# Mutating a minibinder against a Brevibacillus cell wall hydrolase

The target was a cell wall hydrolase from Brevibacillus, or possibly one domain of it. Its binding site combined acidic residues, including Glu16, Glu63, Glu84 and Asp86, with the aromatics Tyr12, Trp141 and Tyr164 and a loop running from His76 to Phe80. The 77-residue minibinder approached it with two helices.

Target sequence: MAYPYGEPLENYDELEGRDSVDLLARIIYAEASTESKEGKRGVAFVIQNRKELVRNKAPHHKEFGKKATFESVILHPGQFNGAESDQMLKPVLKSKAWKDSLDIAQNLSDQDNPIGTCLWFNGVKVFQKNTTSNEKYYTGWGGKAKIVEREDIGDHVFFRVEGYSVTK

Starting binder: SVESQRMVLLRSRHQFFGVPSRHDQAVRDFLGSEPGSPEGRRRLSRARFVLKRLRGQYAIMLKDMRELAAEEARAAQ

Nothing here was measured, and both the structures and the effects on binding came from computational prediction. Each variant was compared with the parent sequence, meaning the best design up to that point. All mutations were in the binder.

## Variant 1: Arg42Lys and Ile60Ala

Arg42Lys with Ile60Ala was predicted to bind far worse than the starting design. Both positions lay in helix 2. Arg42 had formed a salt bridge with target Asp86 and rested against target Leu89 and Lys90, while Ile60 had touched target Pro77.

The variant could not be placed reliably on the target, so its contacts were unknown. Lysine keeps the charge with less reach, and alanine offers much less nonpolar surface than isoleucine. Either could have mattered.

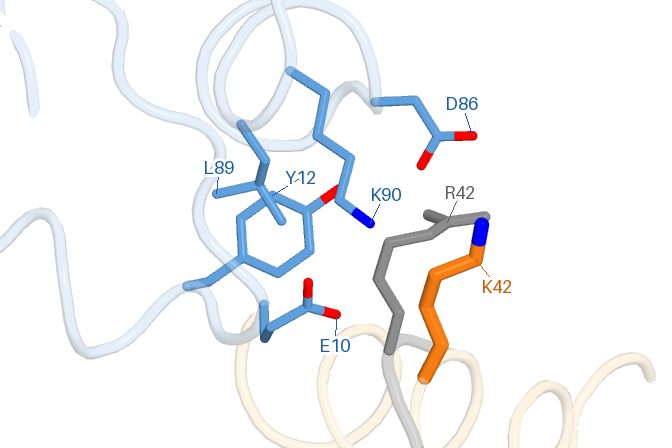
Arg42Lys near target Glu10, Asp86, Leu89 and Lys90, with the old side chain in gray, the new one in orange and target residues in blue. Here and below, any dashes link polar atoms that lie close in one sampled model; the text goes by what most predictions agree on, which may be fewer bonds.

## Variant 2: Arg11Tyr and Val50Leu

Predicted affinity fell steeply with Arg11Tyr and Val50Leu. In helix 1, Arg11 had paired with target Glu63, lain against target Trp141 and Tyr164, and hydrogen-bonded to that tyrosine. Val50, in helix 2, had touched target Glu84.

No dependable complex emerged. A tyrosine at position 11 could not supply the salt bridge, and the larger leucine may have crowded target Glu84, but the two effects could not be separated.

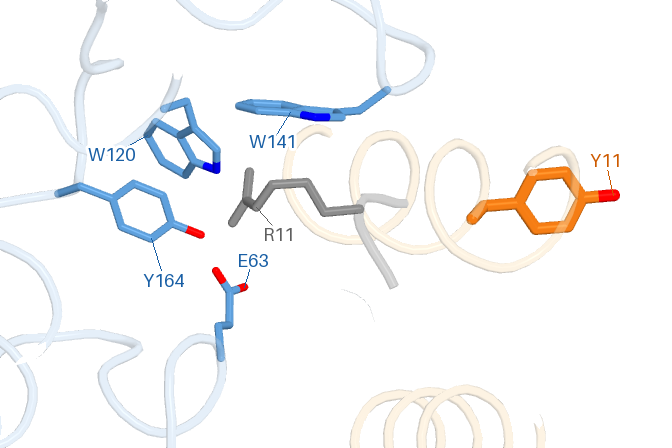
Arg11Tyr, overlaid on the parent's pose, with target Glu63, Trp120, Trp141 and Tyr164.

## Variant 3: Arg22Tyr and Arg42Glu

Combining Arg22Tyr with Arg42Glu made the modelled interaction much weaker. Arg22, in helix 1, had hydrogen-bonded to target Asn81 and formed a salt bridge with target Glu84. Arg42 had been the partner of target Asp86.

The binding mode became uncertain. The mutations removed positive charge facing an acidic surface and added a carboxylate, so poorer charge matching was a reasonable suspect.

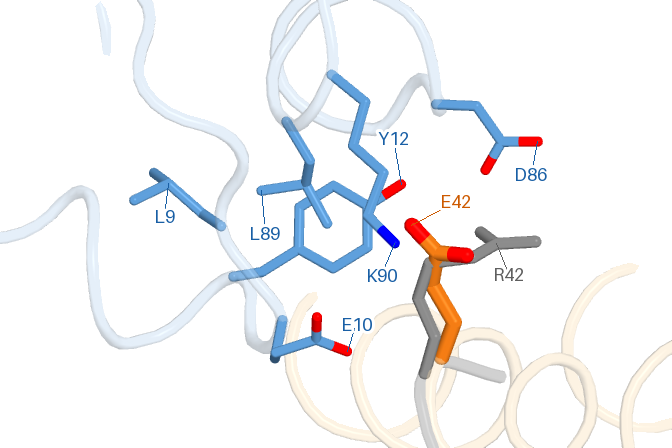
Arg42Glu among target Glu10, Tyr12, Asp86, Leu89 and Lys90.

## Variant 4: Arg53Lys

Arg53Lys alone sharply reduced predicted binding. From helix 2, the arginine had lain along target Glu84 and formed a salt bridge with it, while also hydrogen-bonding to the backbone of target Phe80.

With lysine, the model found no convincing arrangement. Since the charge was conserved, the likely explanation was geometry. Arginine's flat guanidinium group can donate hydrogen bonds to a carboxylate and a backbone carbonyl at once, which lysine's shorter side chain and compact amine manage less easily.

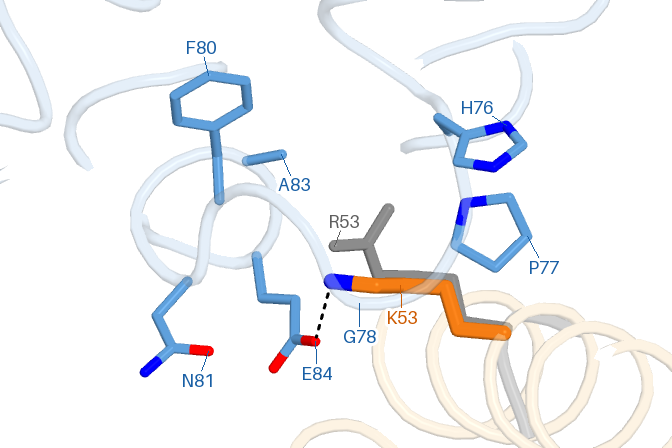
Arg53Lys beside target Pro77, Gly78, Phe80, Asn81 and Glu84.

## Variant 5: Arg11His and Arg22Gln

In the prediction, Arg11His plus Arg22Gln scored far below the parent sequence. These helix 1 arginines had formed salt bridges with target Glu63 and Glu84, respectively.

Histidine and glutamine can both hydrogen-bond, but they are shorter, and neither is normally charged at neutral pH. Polarity alone may have been insufficient at one or both positions, though the placement was too uncertain to check.

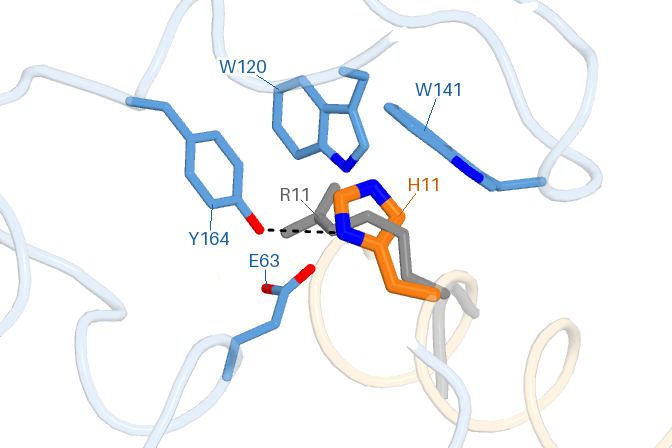
Arg11His with target Glu63, Trp120, Trp141 and Tyr164.

## Variant 6: Lys63Arg

The Lys63Arg variant was predicted to bind better. Binder Lys63, in helix 2, had made no lasting contact with the target, whereas the arginine settled against target Lys62.

Both side chains are positive, so the gain presumably came from arginine's extra reach and broader surface rather than charge attraction. Lys63Arg was carried forward into the parent sequence.

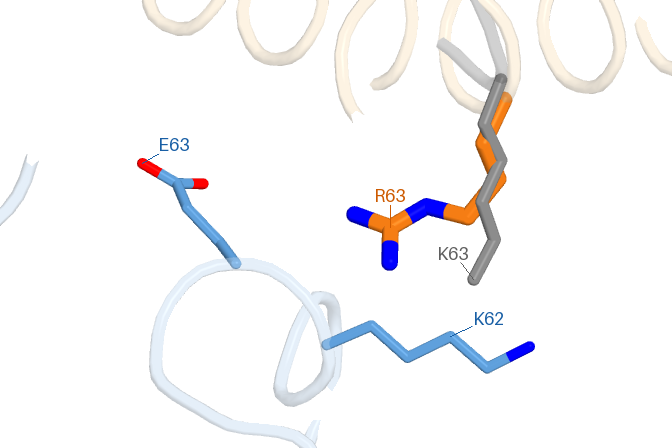
Binder Lys63Arg next to target Lys62 and Glu63.

## Variant 7: Arg22Ser and Glu67Ala

Arg22Ser together with Glu67Ala brought a large fall in predicted affinity. Ser22 only grazed target Glu84, giving up arginine's salt bridge there and its hydrogen bond to target Asn81. Glu67, in helix 2, had merely brushed target Lys62, and alanine made no consistent contact.

Elsewhere, binder Arg42 lost touch with target Leu89 and Lys90, as did binder Phe49 with target Ala83. Position 22 had more to lose and was the likelier cause, although it was not tested alone.

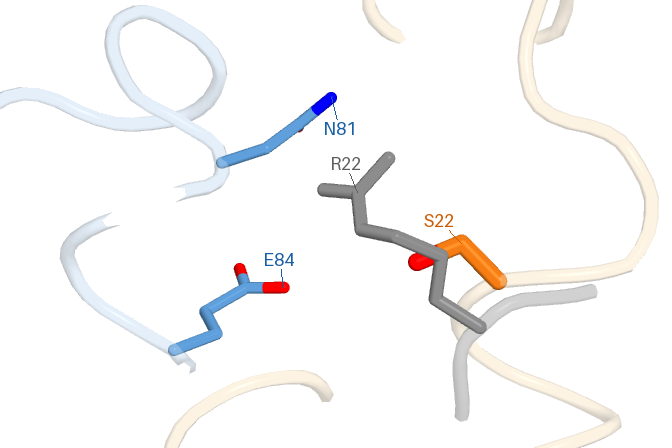
Arg22Ser facing target Asn81 and Glu84.

## Variant 8: Arg11Val and Arg63Gln

With Arg11Val and Arg63Gln, predicted binding was greatly reduced. Val11 kept none of arginine's contacts with target Glu63, Trp141 and Tyr164, and binder Gln63 no longer engaged target Lys62.

Valine was probably too short to reach the aromatic rings, and it had no charge to offer the glutamate. Position 63 lost its contact at the same time, so both mutations may have contributed.

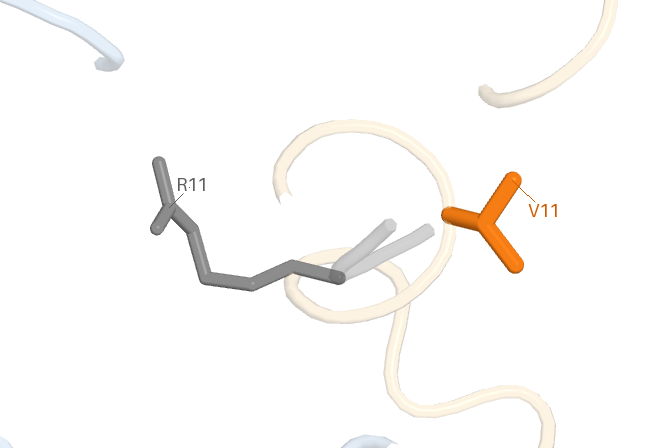
Arg11Val, with the parent binder overlaid on the variant's pose and no target residue near enough to draw.

## Variant 9: Phe49Val

The modelled interaction became far weaker with the single mutation Phe49Val. Phe49 had projected from helix 2 onto target Tyr12, Ala83 and Glu84, providing nonpolar contact in a largely charged interface.

The valine variant had no well-defined position on the target. Valine is hydrophobic too, which suggested that this spot needed the size or flat shape of the ring. Its lower helix propensity may also have played a part.

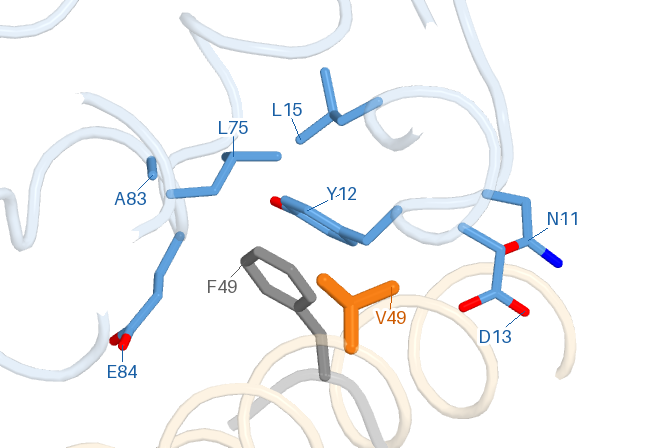
Phe49Val, superimposed on the parent's pose, near target Tyr12, Leu15, Leu75, Ala83 and Glu84.

## Variant 10: Arg22Gly and Phe49Asp

Arg22Gly paired with Phe49Asp was predicted to bind much worse. Glycine removed the side chain that had engaged target Asn81 and Glu84. Aspartate replaced the ring that had covered target Tyr12 and Ala83, bringing negative charge to a position beside target Glu84.

The model could not settle on a complex. Either mutation might have been enough, and glycine could also have destabilized helix 1.

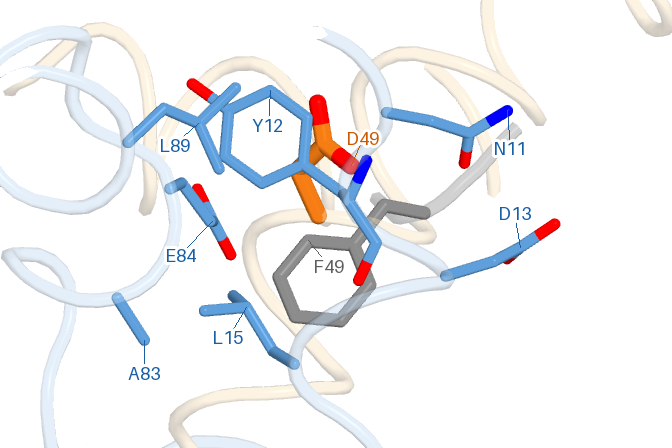
Phe49Asp, laid onto the parent's pose, with target Tyr12, Asp13, Ala83 and Glu84.

## Variant 11: His14Phe and Arg42Lys

For His14Phe with Arg42Lys, predicted affinity dropped heavily. His14, in helix 1, had leaned on target Trp141. In this parent's model, Arg42 had paired with target Glu10 rather than Asp86, still touching target Leu89 and the like-charged Lys90.

There was no trustworthy structure to inspect. Arg42Lys had now appeared in two variants with large predicted losses, which cast suspicion on it. However, phenylalanine is bulkier than histidine and lacks its polar nitrogens, so position 14 remained a possible cause.

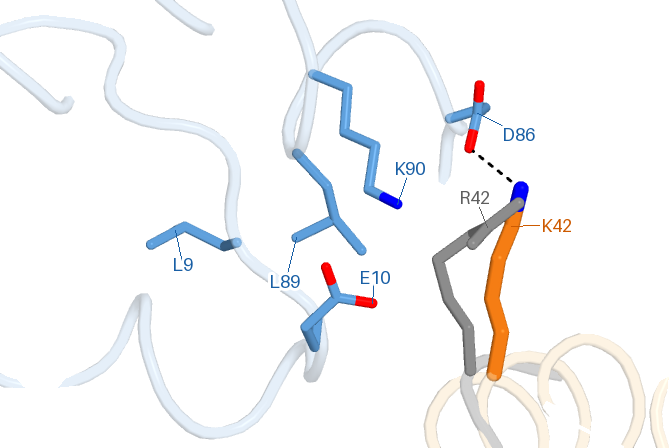
Arg42Lys beside target Leu9, Glu10, Asp86, Leu89 and Lys90.

## Variant 12: Met7Phe and Arg13His

The model scored Met7Phe plus Arg13His far below the parent sequence. Both sat in helix 1. Met7 had only skimmed target Lys144 and Ala145, while Phe7 pressed against target Trp141 and Ala145. His13 lost the hydrogen bond that arginine had made to the backbone of target Trp141.

Binder Val8 also gained contact with target Glu63, and binder Lys52 formed a salt bridge with target Asp13. These mixed changes did not explain so large a drop, and they showed that added contacts need not improve predicted binding.

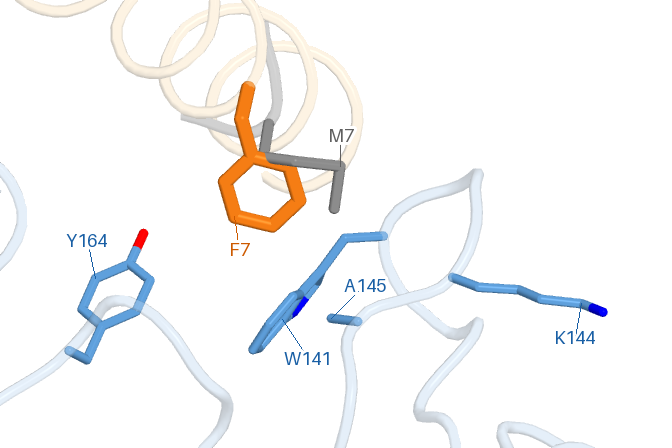
Met7Phe near target Trp141, Lys144, Ala145 and Tyr164.

## Variant 13: Arg42His and Phe49Leu

Predicted binding was much reduced by Arg42His and Phe49Leu. His42 touched target Tyr12 and hydrogen-bonded to target Asp86, replacing the salt bridge to target Glu10 and the contacts with target Leu89 and Lys90. Leu49 still reached target Tyr12 and Glu84 but missed Ala83.

Binder Arg48 gained a salt bridge with target Asp13, while binder Arg22 let go of target Asn81 and binder Val50 left target Glu84. The smaller side chains may have let the binder shift, disturbing contacts beyond the mutated positions.

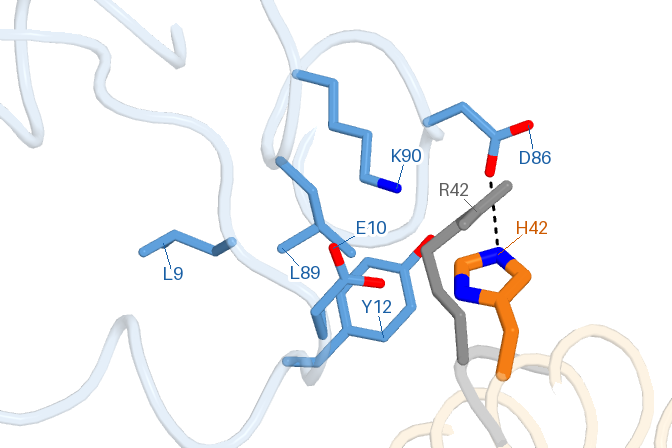
Arg42His among target Glu10, Tyr12, Asp86, Leu89 and Lys90.

## Variant 14: Arg11Lys and Gln15Asn

Predicted affinity rose with Arg11Lys and Gln15Asn. Lys11 preserved the salt bridge to target Glu63, the hydrogen bond to target Tyr164 and the contact with both Trp141 and Tyr164, and it also reached target Trp120. Further along helix 1, Asn15 lay against target Gly78 in place of glutamine's hydrogen bond to target Gln79.

Binder Ser4 gained packing against target His60, and binder Arg42 formed a salt bridge with target Asp86. A long, positive side chain seemed to suit the acidic and aromatic surroundings of position 11, but neither mutation could take sole credit. Both entered the parent sequence.

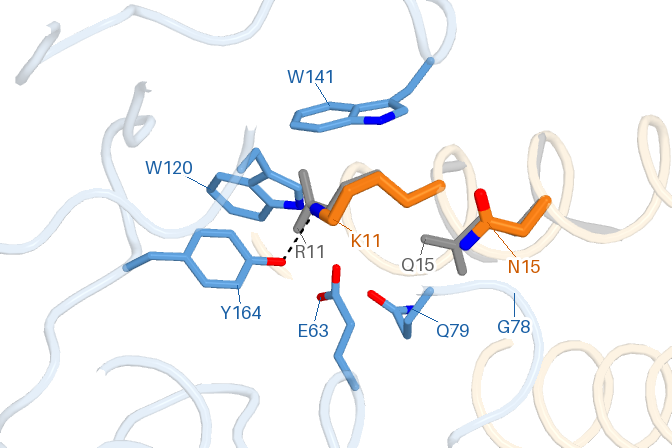
Arg11Lys and Gln15Asn with target Glu63, Gly78, Gln79, Trp120, Trp141 and Tyr164.

## Variant 15: Val19Ile and Leu62Gln

Val19Ile and Leu62Gln made the modelled interaction stronger. Neither binder position, in helices 1 and 2 respectively, made persistent contact with the target before or after.

The contacts therefore offered no explanation, although an effect on the binder's own fold was possible. Both mutations were kept.

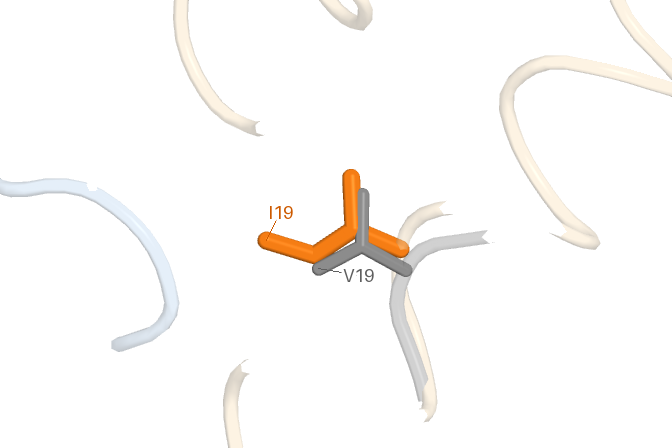
Val19Ile, with no target residue close enough to be drawn.

## Variant 16: Lys11Arg and Tyr58Arg

Lys11Arg with Tyr58Arg left predicted binding essentially unchanged. Arg11 retained the interactions with target Glu63, Trp141 and Tyr164 but not Trp120. Position 58, in helix 2, stayed clear of the target. Binder Met7 lost contact with target Ala145, and binder Arg13 lost its hydrogen bond to the backbone of target Trp141.

Unless the mutations offset each other, position 11 accepted either lysine or arginine. The parent sequence was retained.

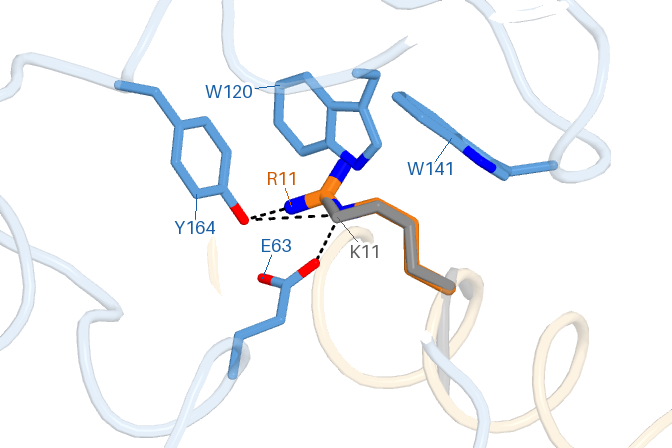
Lys11Arg with target Glu63, Trp120, Trp141 and Tyr164.

## Variant 17: Arg13Tyr

Predicted affinity stayed about level with Arg13Tyr. The arginine's hydrogen bond to the backbone of target Trp141 disappeared, and tyrosine made no steady contact in its place.

That bond thus appeared dispensable, making its loss an unlikely explanation for the Met7Phe and Arg13His result. The mutation was not carried forward.

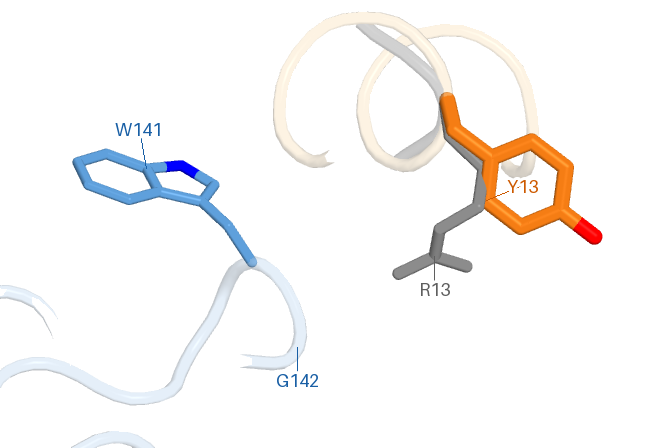
Arg13Tyr next to target Trp141 and Gly142.

## The final design

The best design was variant 15, carrying Arg11Lys, Gln15Asn, Val19Ile, Leu62Gln and Lys63Arg. It was predicted to bind far better than the starting design, and its interface was modelled with confidence.

Final binder: SVESQRMVLLKSRHNFFGIPSRHDQAVRDFLGSEPGSPEGRRRLSRARFVLKRLRGQYAIMQRDMRELAAEEARAAQ

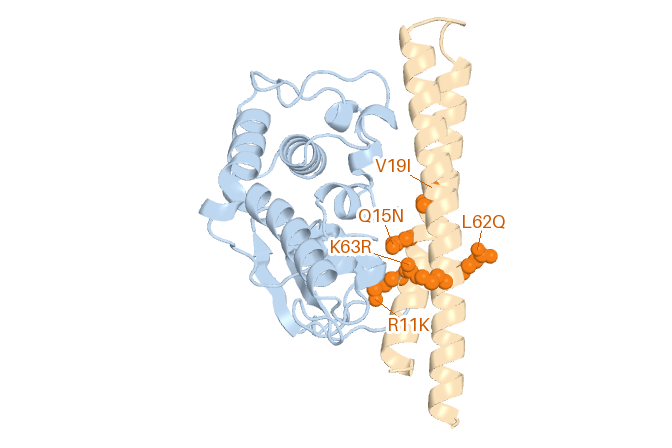
The whole final complex, with the target in pale blue, the binder in pale orange and side chains that differ from the start as orange spheres.

## What this target wants from a binder

The predictions favored long, positive side chains facing the target's acidic residues, along with an aromatic ring. The clearest evidence came from single mutations. Binder position 53 preferred arginine to lysine for linking target Glu84 with the Phe80 backbone, and position 49 preferred phenylalanine to valine against target Tyr12 and Ala83. Arginine also beat lysine at binder position 63, where in the final model it hydrogen-bonded to the backbone of target Lys62.

Paired mutations gave less certain support for lysine or arginine at binder position 11, among target Glu63, Trp141 and Tyr164. They likewise favored keeping Arg22 by target Asn81 and Glu84, and Arg42 near target Glu10 and Asp86. Binder Ser45, Arg46 and Lys52 also made polar contacts but were never varied, while position 13 tolerated tyrosine.

The models argued against shrinking Phe49, neutralizing or reversing the charges at positions 11, 22 and 42, and assuming that lysine can always stand in for arginine.